Target, a CBM-cenC domain-containing protein from Haliscomenobacter: MKSNTVLLFALLMLGLACQKEAKTLGEFTFFNDFESQFGYNPNVALGKSHSGRAFFKLDANTEFSPAFIHQFKTIANRGFSKVKFTAYVLMPDPNNLGALVIQVWDPSNQPIKVEQKNFTAKEAGTNRWVELSLELPLAGLYTPENQIRCFVHNPGFQNFYVDDFTVEFVQ

Starting design, a 64-residue minibinder: MEERFVADVELVADGRRVRLRVEVVFKPDNIISLTFPGSADSSFAHEIVRLAWRLYVNYQRRRR

Backbone model:
């Protein structure tokens, strides 16, 4: 095996293990900057991303981003009062449409709750990275066995880039 | 500024149909909130998002 190939794999693995951000992450905060998915997911591209080198491309063939998906019990054995989903988006066209989505599902895969923030590039910002967020109150909403899902929707099937998903659970 | 109603909706995915009773709340900042009393399996996950988009668009048109 050539040393350059080994170094490249080591750099990719270090990228996964090292989350050096200017922003301090909280105890129950989960982050996806898509860096670890380059080469595995064909929609992860390199370029002028929001952070690092990689971002996820939604397009004519890609309606939904990858999702944060976890049962609440795998996150913590304590109750949360809310969750905040934050994503950076770049919508090249003023008519781009998008949504931030938070869903809660029971263990029988039935929906309990959907919270959805709809936006356009005209409203949020055209052809520049912008931060968008959506909160969902959780008190009394879920059991530990319930599953939460967070993702971005591309209903227009246009080019639409996303990066730096943050899912923060607040006690 | 919240507007609330209950709707009976039909979702269709992969040739399957389910009828749901959904509580819909339109919130500030273009947020729509859906609450379900129980429903079919996860094959409708994407149809629920599309439903939320359609409900939102219709709501915005009425408010303009």
């Amino acid at each position: 095996m050539k040393s350059n190939t080994v170094l490249l794999f080591a750099l990719l693995m270090l990228g996964l293990a090292c989350q050096k951000e200017a922003k301090t992450l909280g105890e129950f905060t989960f982050f996806n900057d898509f860096e670890s998915q380059f080469g595995y997911n064909p929609n992860v591209a390199l370029g002028k991303s929001h952070s690092g080198r990689a971002f996820f491309k939604l397009d004519a063939n890609t309606e939904f981003s990858p999702a944060f998906i976890h049962q609440f019990k795998t996150i913590a054995n304590r109750g949360f009062s809310k969750v905040k989903f934050t994503a950076y988006v770049l919508m090249p066209d003023p008519n781009n449409l998008g949504a931030l989505v938070i869903q809660v599902w029971d263990p029988s895969n039935q929906p309990i709750k959907v919270e959805q923030k709809n936006f356009t590039a005209k409203e949020a910002g055209t052809n520049r990275w912008v931060e968008l967020s959506l909160e969902l109150p959780l008190a009394g909403l879920y059991t530990p066995e319930n599953q939460i899902r967070c993702f971005v929707h591309n209903p227009g099937f246009q080019n639409f880039y996303v990066d730096d998903f943050t899912v923060e659970f607040v006690q | 500024m919240e507007e609330r109603f209950v709707a009976d909706v039909e979702l269709v995915a992969d040739g399957r149909r389910v009828r749901l009773r959904v509580e819909v709340v339109f919130k500030p900042d273009n947020i729509i909130s859906l609450t379900f009393p129980g429903s079919a399996d996860s094959s409708f996950a994407h149809e629920i998002v599309r439903l939320a988009w359609r409900l939102y668009v219709n709501y915005q048109r009425r408010r303009r």

The site has two parts. Binder strand 3 and the loop before it pair, backbone to backbone, with the target strand running from I112 to N118. Alongside, the binder's helix lies across a largely nonpolar target face that includes F64, V101, W105 and F151. All target residues mentioned are numbered 63 or higher, and all binder residues lower. The structures are computed and every outcome is inferred from them, with nothing measured.

## Step 1: I32Y+S33Q

The swaps I32Y+S33Q give a predicted loss, so the starting design remains the current lead. Y32 adds hydrogen bonds to target Q116 and N118, and Q33 keeps serine's bonds to K113 and E115. Binder I48 does lose touch with target W105, but the richer local contacts don't explain the result.

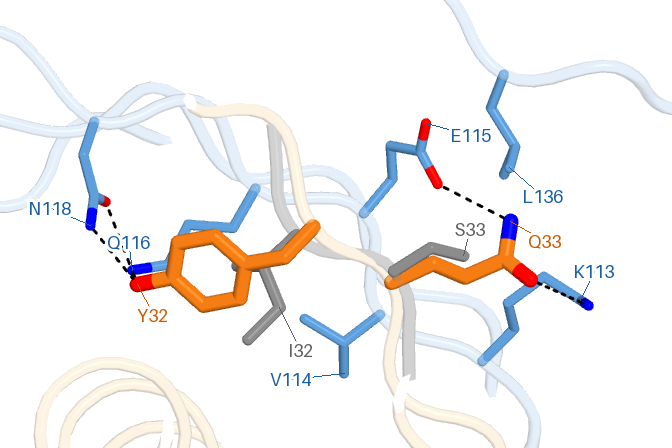
I32Y+S33Q near target K113, E115, Q116 and N118, with old side chains gray, new ones orange and target residues blue. These views use one predicted model apiece and draw its polar contacts as dashes; the text counts only contacts that most of the models share.

## Step 2: A52D

In the helix, A52D leaves predicted binding about the same and is not kept. Alanine only grazes target Q116 and N118, whereas aspartate hydrogen-bonds to Q116. Binder I32 stops resting against that glutamine, so one contact may simply replace another.

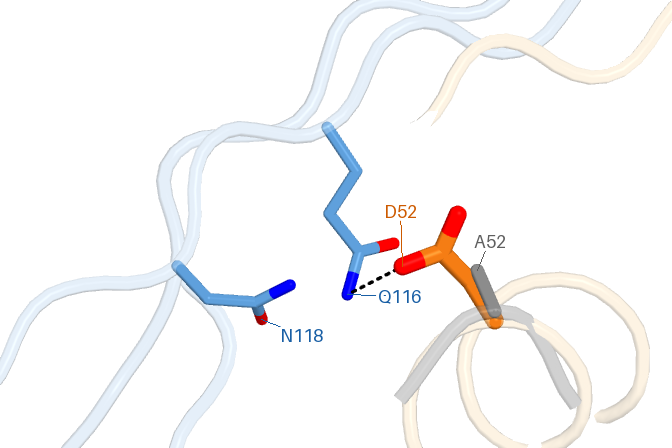
A52D beside target Q116 and N118.

## Step 3: N30Y+I32S

N30Y+I32S is predicted to diminish binding sharply and is dropped. In the current lead, N30 hydrogen-bonds to target N118 and E123, and I32 lies against Q116. The variant cannot be placed reliably. Serine may support the strand less well than isoleucine, but the swaps can't be separated.

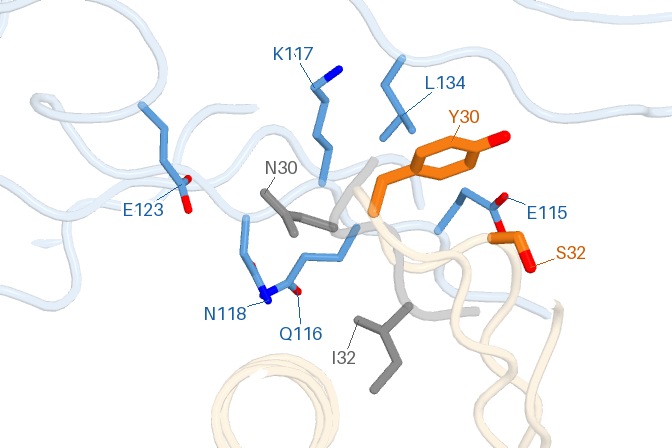
N30Y+I32S laid onto the earlier design's pose, near target Q116, N118 and E123.

## Step 4: V18A+N30T

V18A+N30T brings a predicted gain and becomes the current lead. Threonine gives up the bond to target E123 but keeps the backbone pairing with N118, nestles against that residue and adds a bond to its backbone. Binder D29 also gains a backbone hydrogen bond with target K117. Position 18, on strand 2, has no steady target contact, so the loop is the likelier source, though neither swap is tested alone.

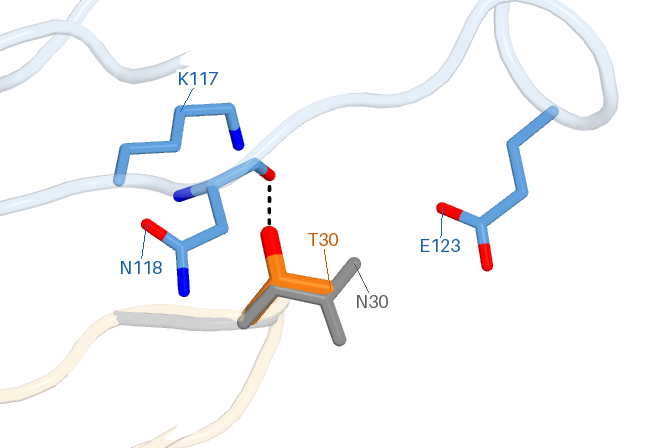
N30T with target K117, N118 and E123.

## Step 5: I31M+F36K

A large predicted loss follows I31M+F36K, and neither is kept. These residues flank strand 3, with I31 against target E115, K117 and L134, and F36 against P111 and V114. The variant has no trustworthy placement, though a charge in place of that nonpolar ring is a plausible problem.

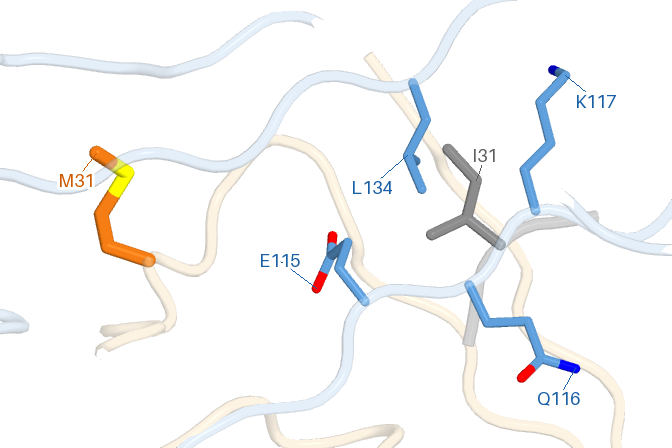
I31M laid onto the earlier design's pose, near target E115, K117 and L134.

## Step 6: F36L

F36L alone is predicted to boost binding and joins the current lead. Leucine keeps the backbone bond to target I112 and leans on that residue, where phenylalanine touched P111 and V114. Binder S42 also gains contact with target W105. A smaller hydrophobe seems to fit this end of the strand better.

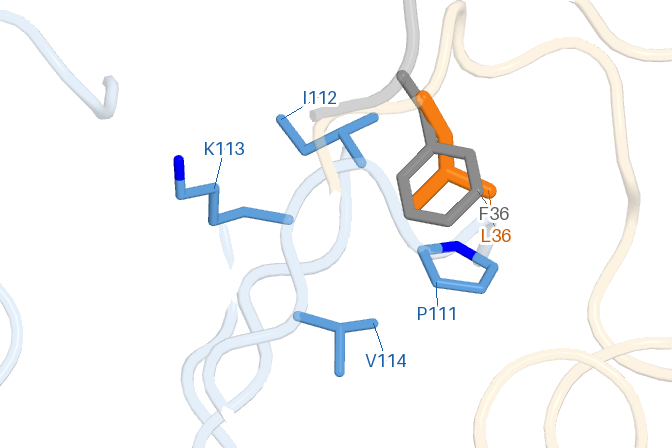
F36L among target P111, I112 and V114.

## Step 7: D41W

D41W, in the loop before the helix, produces a large predicted loss and is discarded. Aspartate skims target N109, Q110 and P111, and tryptophan merely brushes Q110. Next door, binder S42 loses its backbone bond to N109, suggesting that the bulky ring disturbs the start of the helix while adding little.

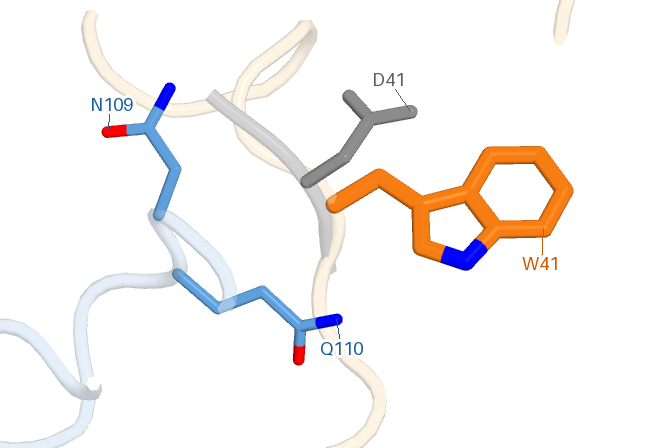
D41W near target N109 and Q110.

## Step 8: K27R+W53A

With K27R+W53A, predicted binding is essentially unchanged, and the current lead stands. On strand 2, arginine preserves the salt bridge to target E115. In the helix, alanine surrenders tryptophan's contacts with target L97, N118 and P155. Either the ring contributes little, or a new salt bridge from binder D29 to target K117 helps compensate.

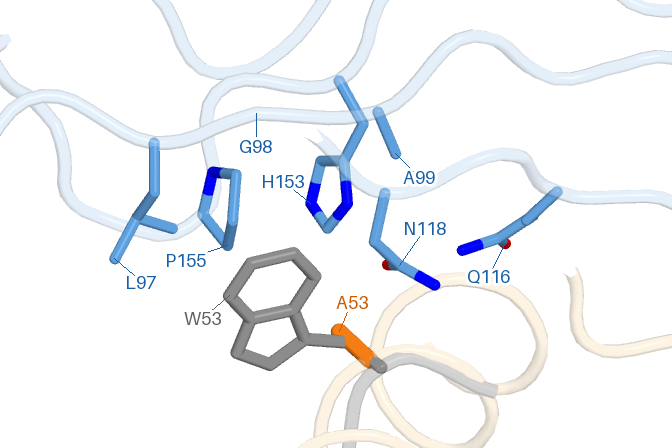
W53A facing target L97, N118 and P155.

## Step 9: L36K

The single swap L36K is predicted to diminish binding greatly, so leucine stays. L36 sits against target I112, while the lysine variant finds no dependable pose. This isolates a residue also present in step 5, and suggests that this nonpolar spot accommodates a charge poorly.

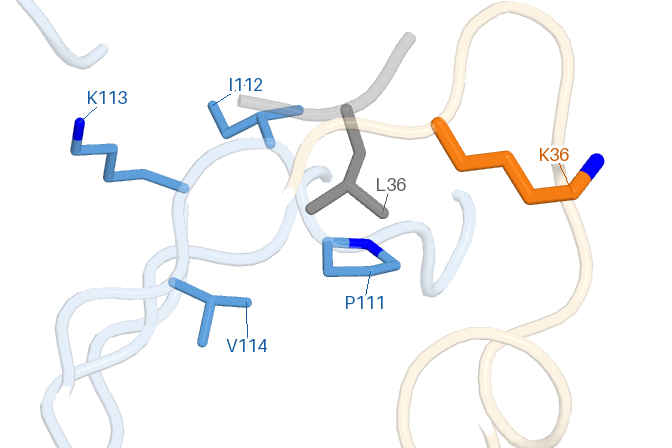
L36K beside target P111, I112 and V114.

## Step 10: T30N+W53Y

T30N+W53Y yields a predicted gain, and both are carried forward. The restored asparagine retains just the backbone pairing with target N118, and tyrosine touches P155 without tryptophan's reach to L97 and N118. Binder V49 regains contact with target V101, lost in step 4. Perhaps the helix seats better, but neither swap can take sole credit.

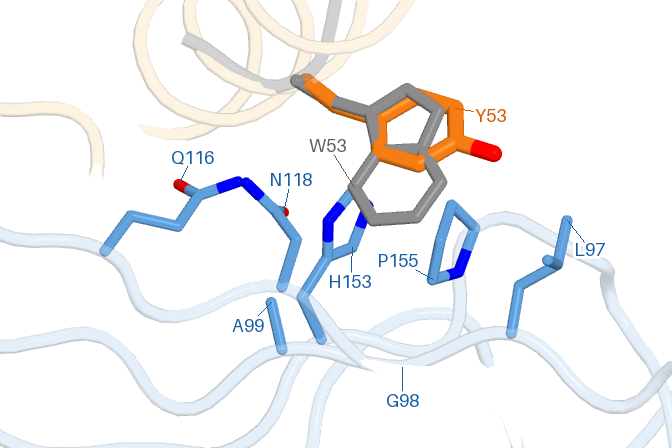
W53Y with target L97, N118 and P155.

## Step 11: F5E+T35D

F5E+T35D makes no appreciable difference to predicted binding and is set aside. Position 5, on strand 1, has no lasting target contact either way. D35 turns a hydrogen bond with target K113 into a salt bridge, whose benefit may be offset by the cost of stripping water from the charges.

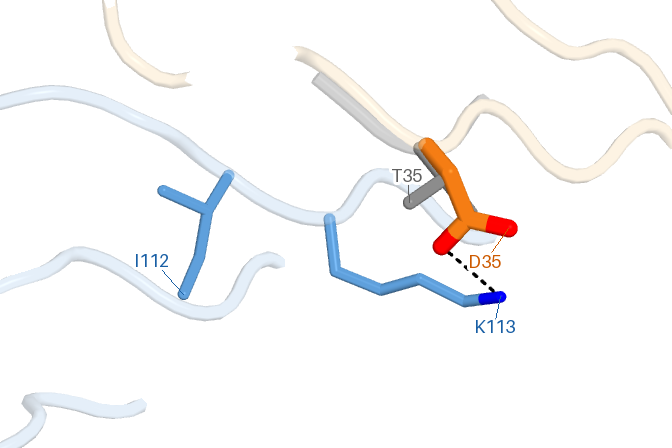
T35D next to target I112 and K113.

## Step 12: I48V+R50E

The helix swaps I48V+R50E give a predicted loss and are not adopted. The shorter valine keeps target P111 but no longer reaches V114. Glutamate replaces the salt bridge to target E63 with a like charge close by. Repulsion and thinner packing could both contribute.

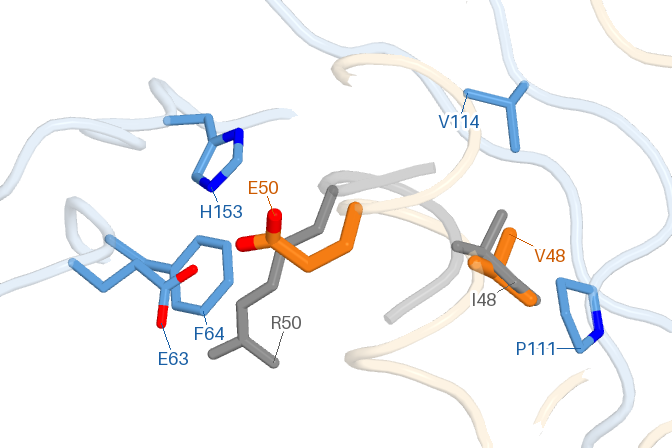
I48V+R50E near target E63, P111 and V114.

## Step 13: K27N+H46M

K27N+H46M is predicted to diminish binding severely, leaving the current lead in place. The swaps remove the charge that pairs with target E115 and the ring that rests on target F64. The modelled complex is too uncertain to show which matters more.

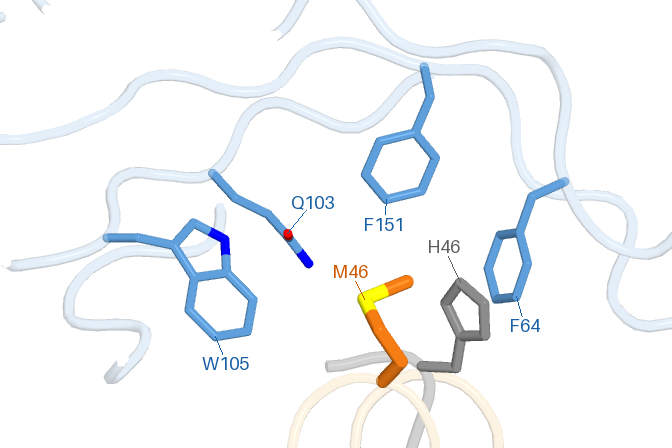
H46M among target F64, Q103, W105 and F151.

## Step 14: I48L+V49H

For I48L+V49H the predicted loss is large, and both are dropped. Leucine keeps isoleucine's contacts with target P111 and V114. Histidine still meets target F64 and F151 and hydrogen-bonds to Q103, but loses V101 and H153. A larger, polar ring probably suits this hydrophobic patch poorly, although leucine may share the blame.

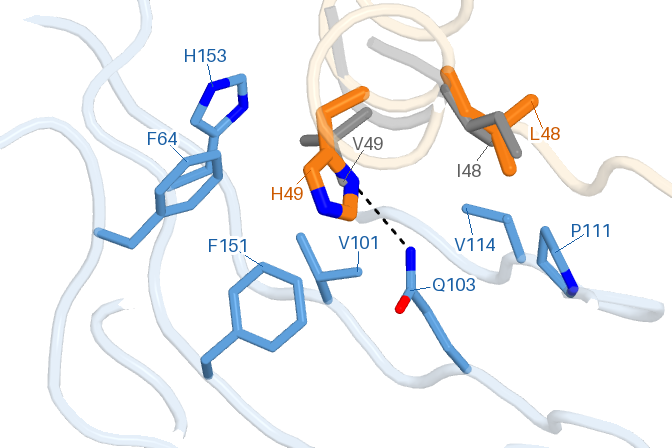
I48L+V49H with target F64, V101, Q103, V114 and F151.

## Step 15: D29E+I31K+V49A

Predicted binding holds roughly level with D29E+I31K+V49A, which is not taken forward. Position 29 still only grazes target K117. K31 keeps K117 and L134, presumably through its long aliphatic stem, but loses E115. A49 retains target F64, V101 and F151 while losing H153, and new contacts along the helix, including binder H46 with F151, may make up the difference.

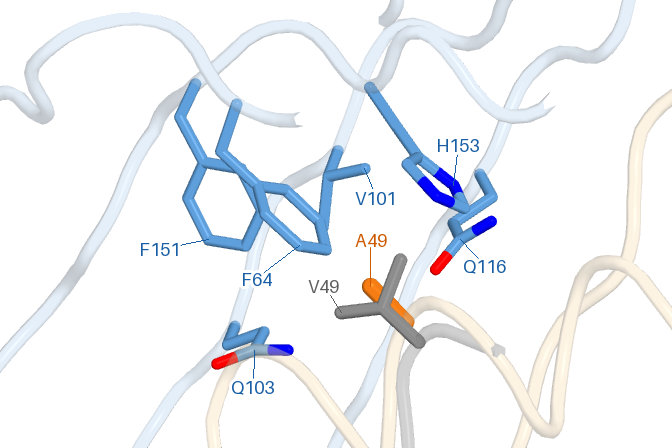
V49A facing target F64, V101, F151 and H153.

## Step 16: S33T+S42R+Y53R

S33T+S42R+Y53R is predicted to boost binding and becomes the current lead. T33 loses the bond to target K113 but keeps the one to E115 and now lies against it. The arginines preserve their predecessors' contacts, R42 with target W105 and N109, and R53 with P155. Binder A45 and V49 gain backbone hydrogen bonds with target Q103 and Q116, respectively. The helix may sit more favorably, though no swap is isolated.

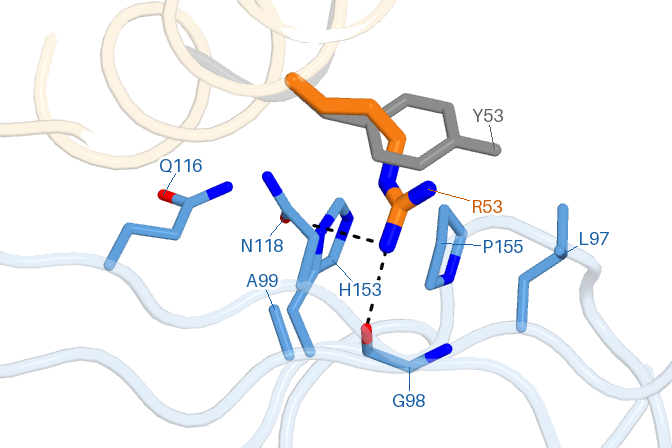
Y53R near target L97, H153 and P155.

## Step 17: R42S+V49A+R53Y

A predicted loss comes with R42S+V49A+R53Y, so the arginines and valine stay. S42 still touches target W105 but trades the N109 backbone bond for a hydrogen bond to R149, and Y53 keeps P155. Alanine holds only F151 of valine's hydrophobic patch. It retained more in step 15, so its effect seems to depend on the accompanying swaps.

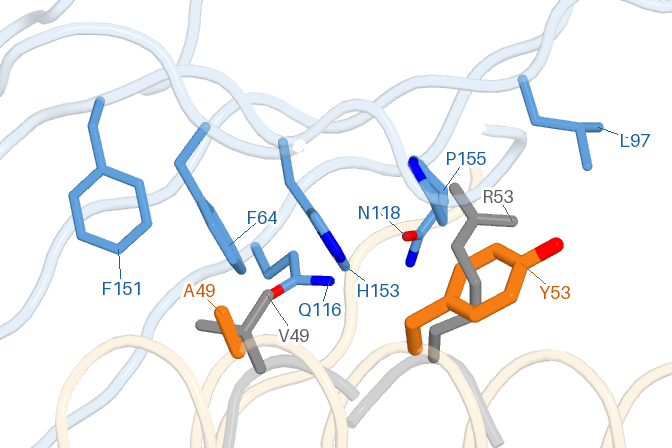
V49A+R53Y with target F64, F151, H153 and P155.

## Step 18: I31T+V49A

I31T+V49A results in a large predicted loss and is discarded. Threonine touches target E115 but loses K117 and L134. Alanine keeps the backbone bond with target Q116 and contact with F151, losing F64, V101 and H153. Trimming strand and helix together may remove more packing than the interface can absorb.

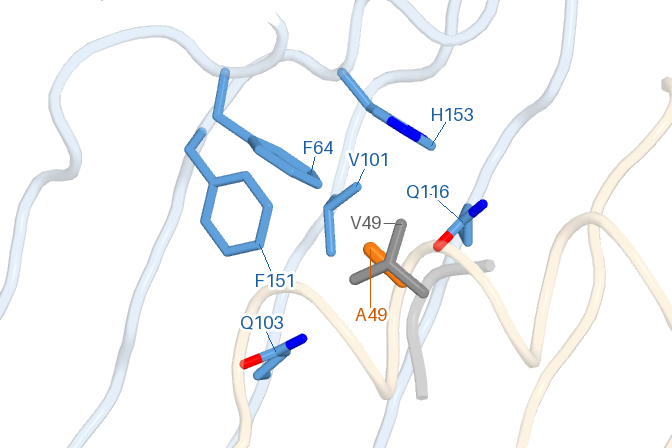
V49A beside target F64, V101, Q116 and F151.

## The final design

The best design overall comes from step 16. It carries V18A+S33T+F36L+S42R+W53R, with a large predicted gain over the start and a confidently modelled interface.

Final sequence: MEERFVADVELVADGRRARLRVEVVFKPDNIITLTLPGSADRSFAHEIVRLARRLYVNYQRRRR

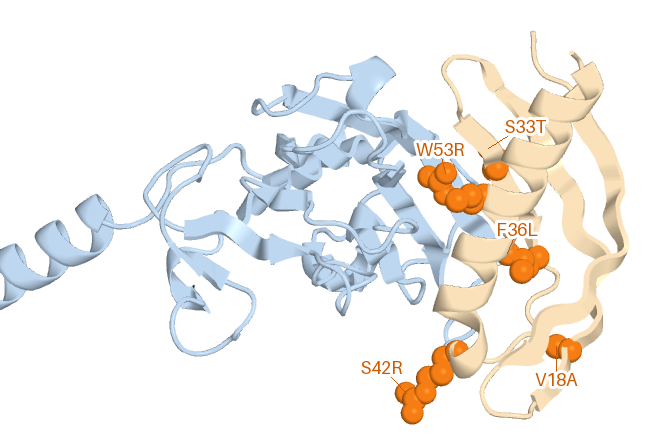
The whole final complex, with the target pale blue, the binder pale orange and side chains that differ from the start as orange spheres.

The predictions favor a binder whose backbone at 30, 32, 34 and 36 pairs with target N118, Q116, V114 and I112. The clearest side-chain preference is at 36, where leucine beats phenylalanine and lysine fares very poorly. Position 31 appears to need enough length to reach target K117 and L134. Small hydrogen-bonding residues at 33 and 35 suit target E115 and K113, and the favored designs keep positive charges at 27 and 50, opposite E115 and E63.

On the helix, the models favor compact, hydrophobic V49 against target F64, V101, F151 and H153, supported by H46 on F64 and I48 on P111 and V114. Position 53 need not be aromatic, since arginine also reaches P155. These helix preferences come from combined swaps and are less certain. The predictions argue against tryptophan at 41 and, more tentatively, against histidine at 49, an acid at 50, or shrinking 31 and 49 together. Extra polar contacts alone do not ensure a predicted gain, and seem most useful when the strand pairing and nonpolar fit are preserved.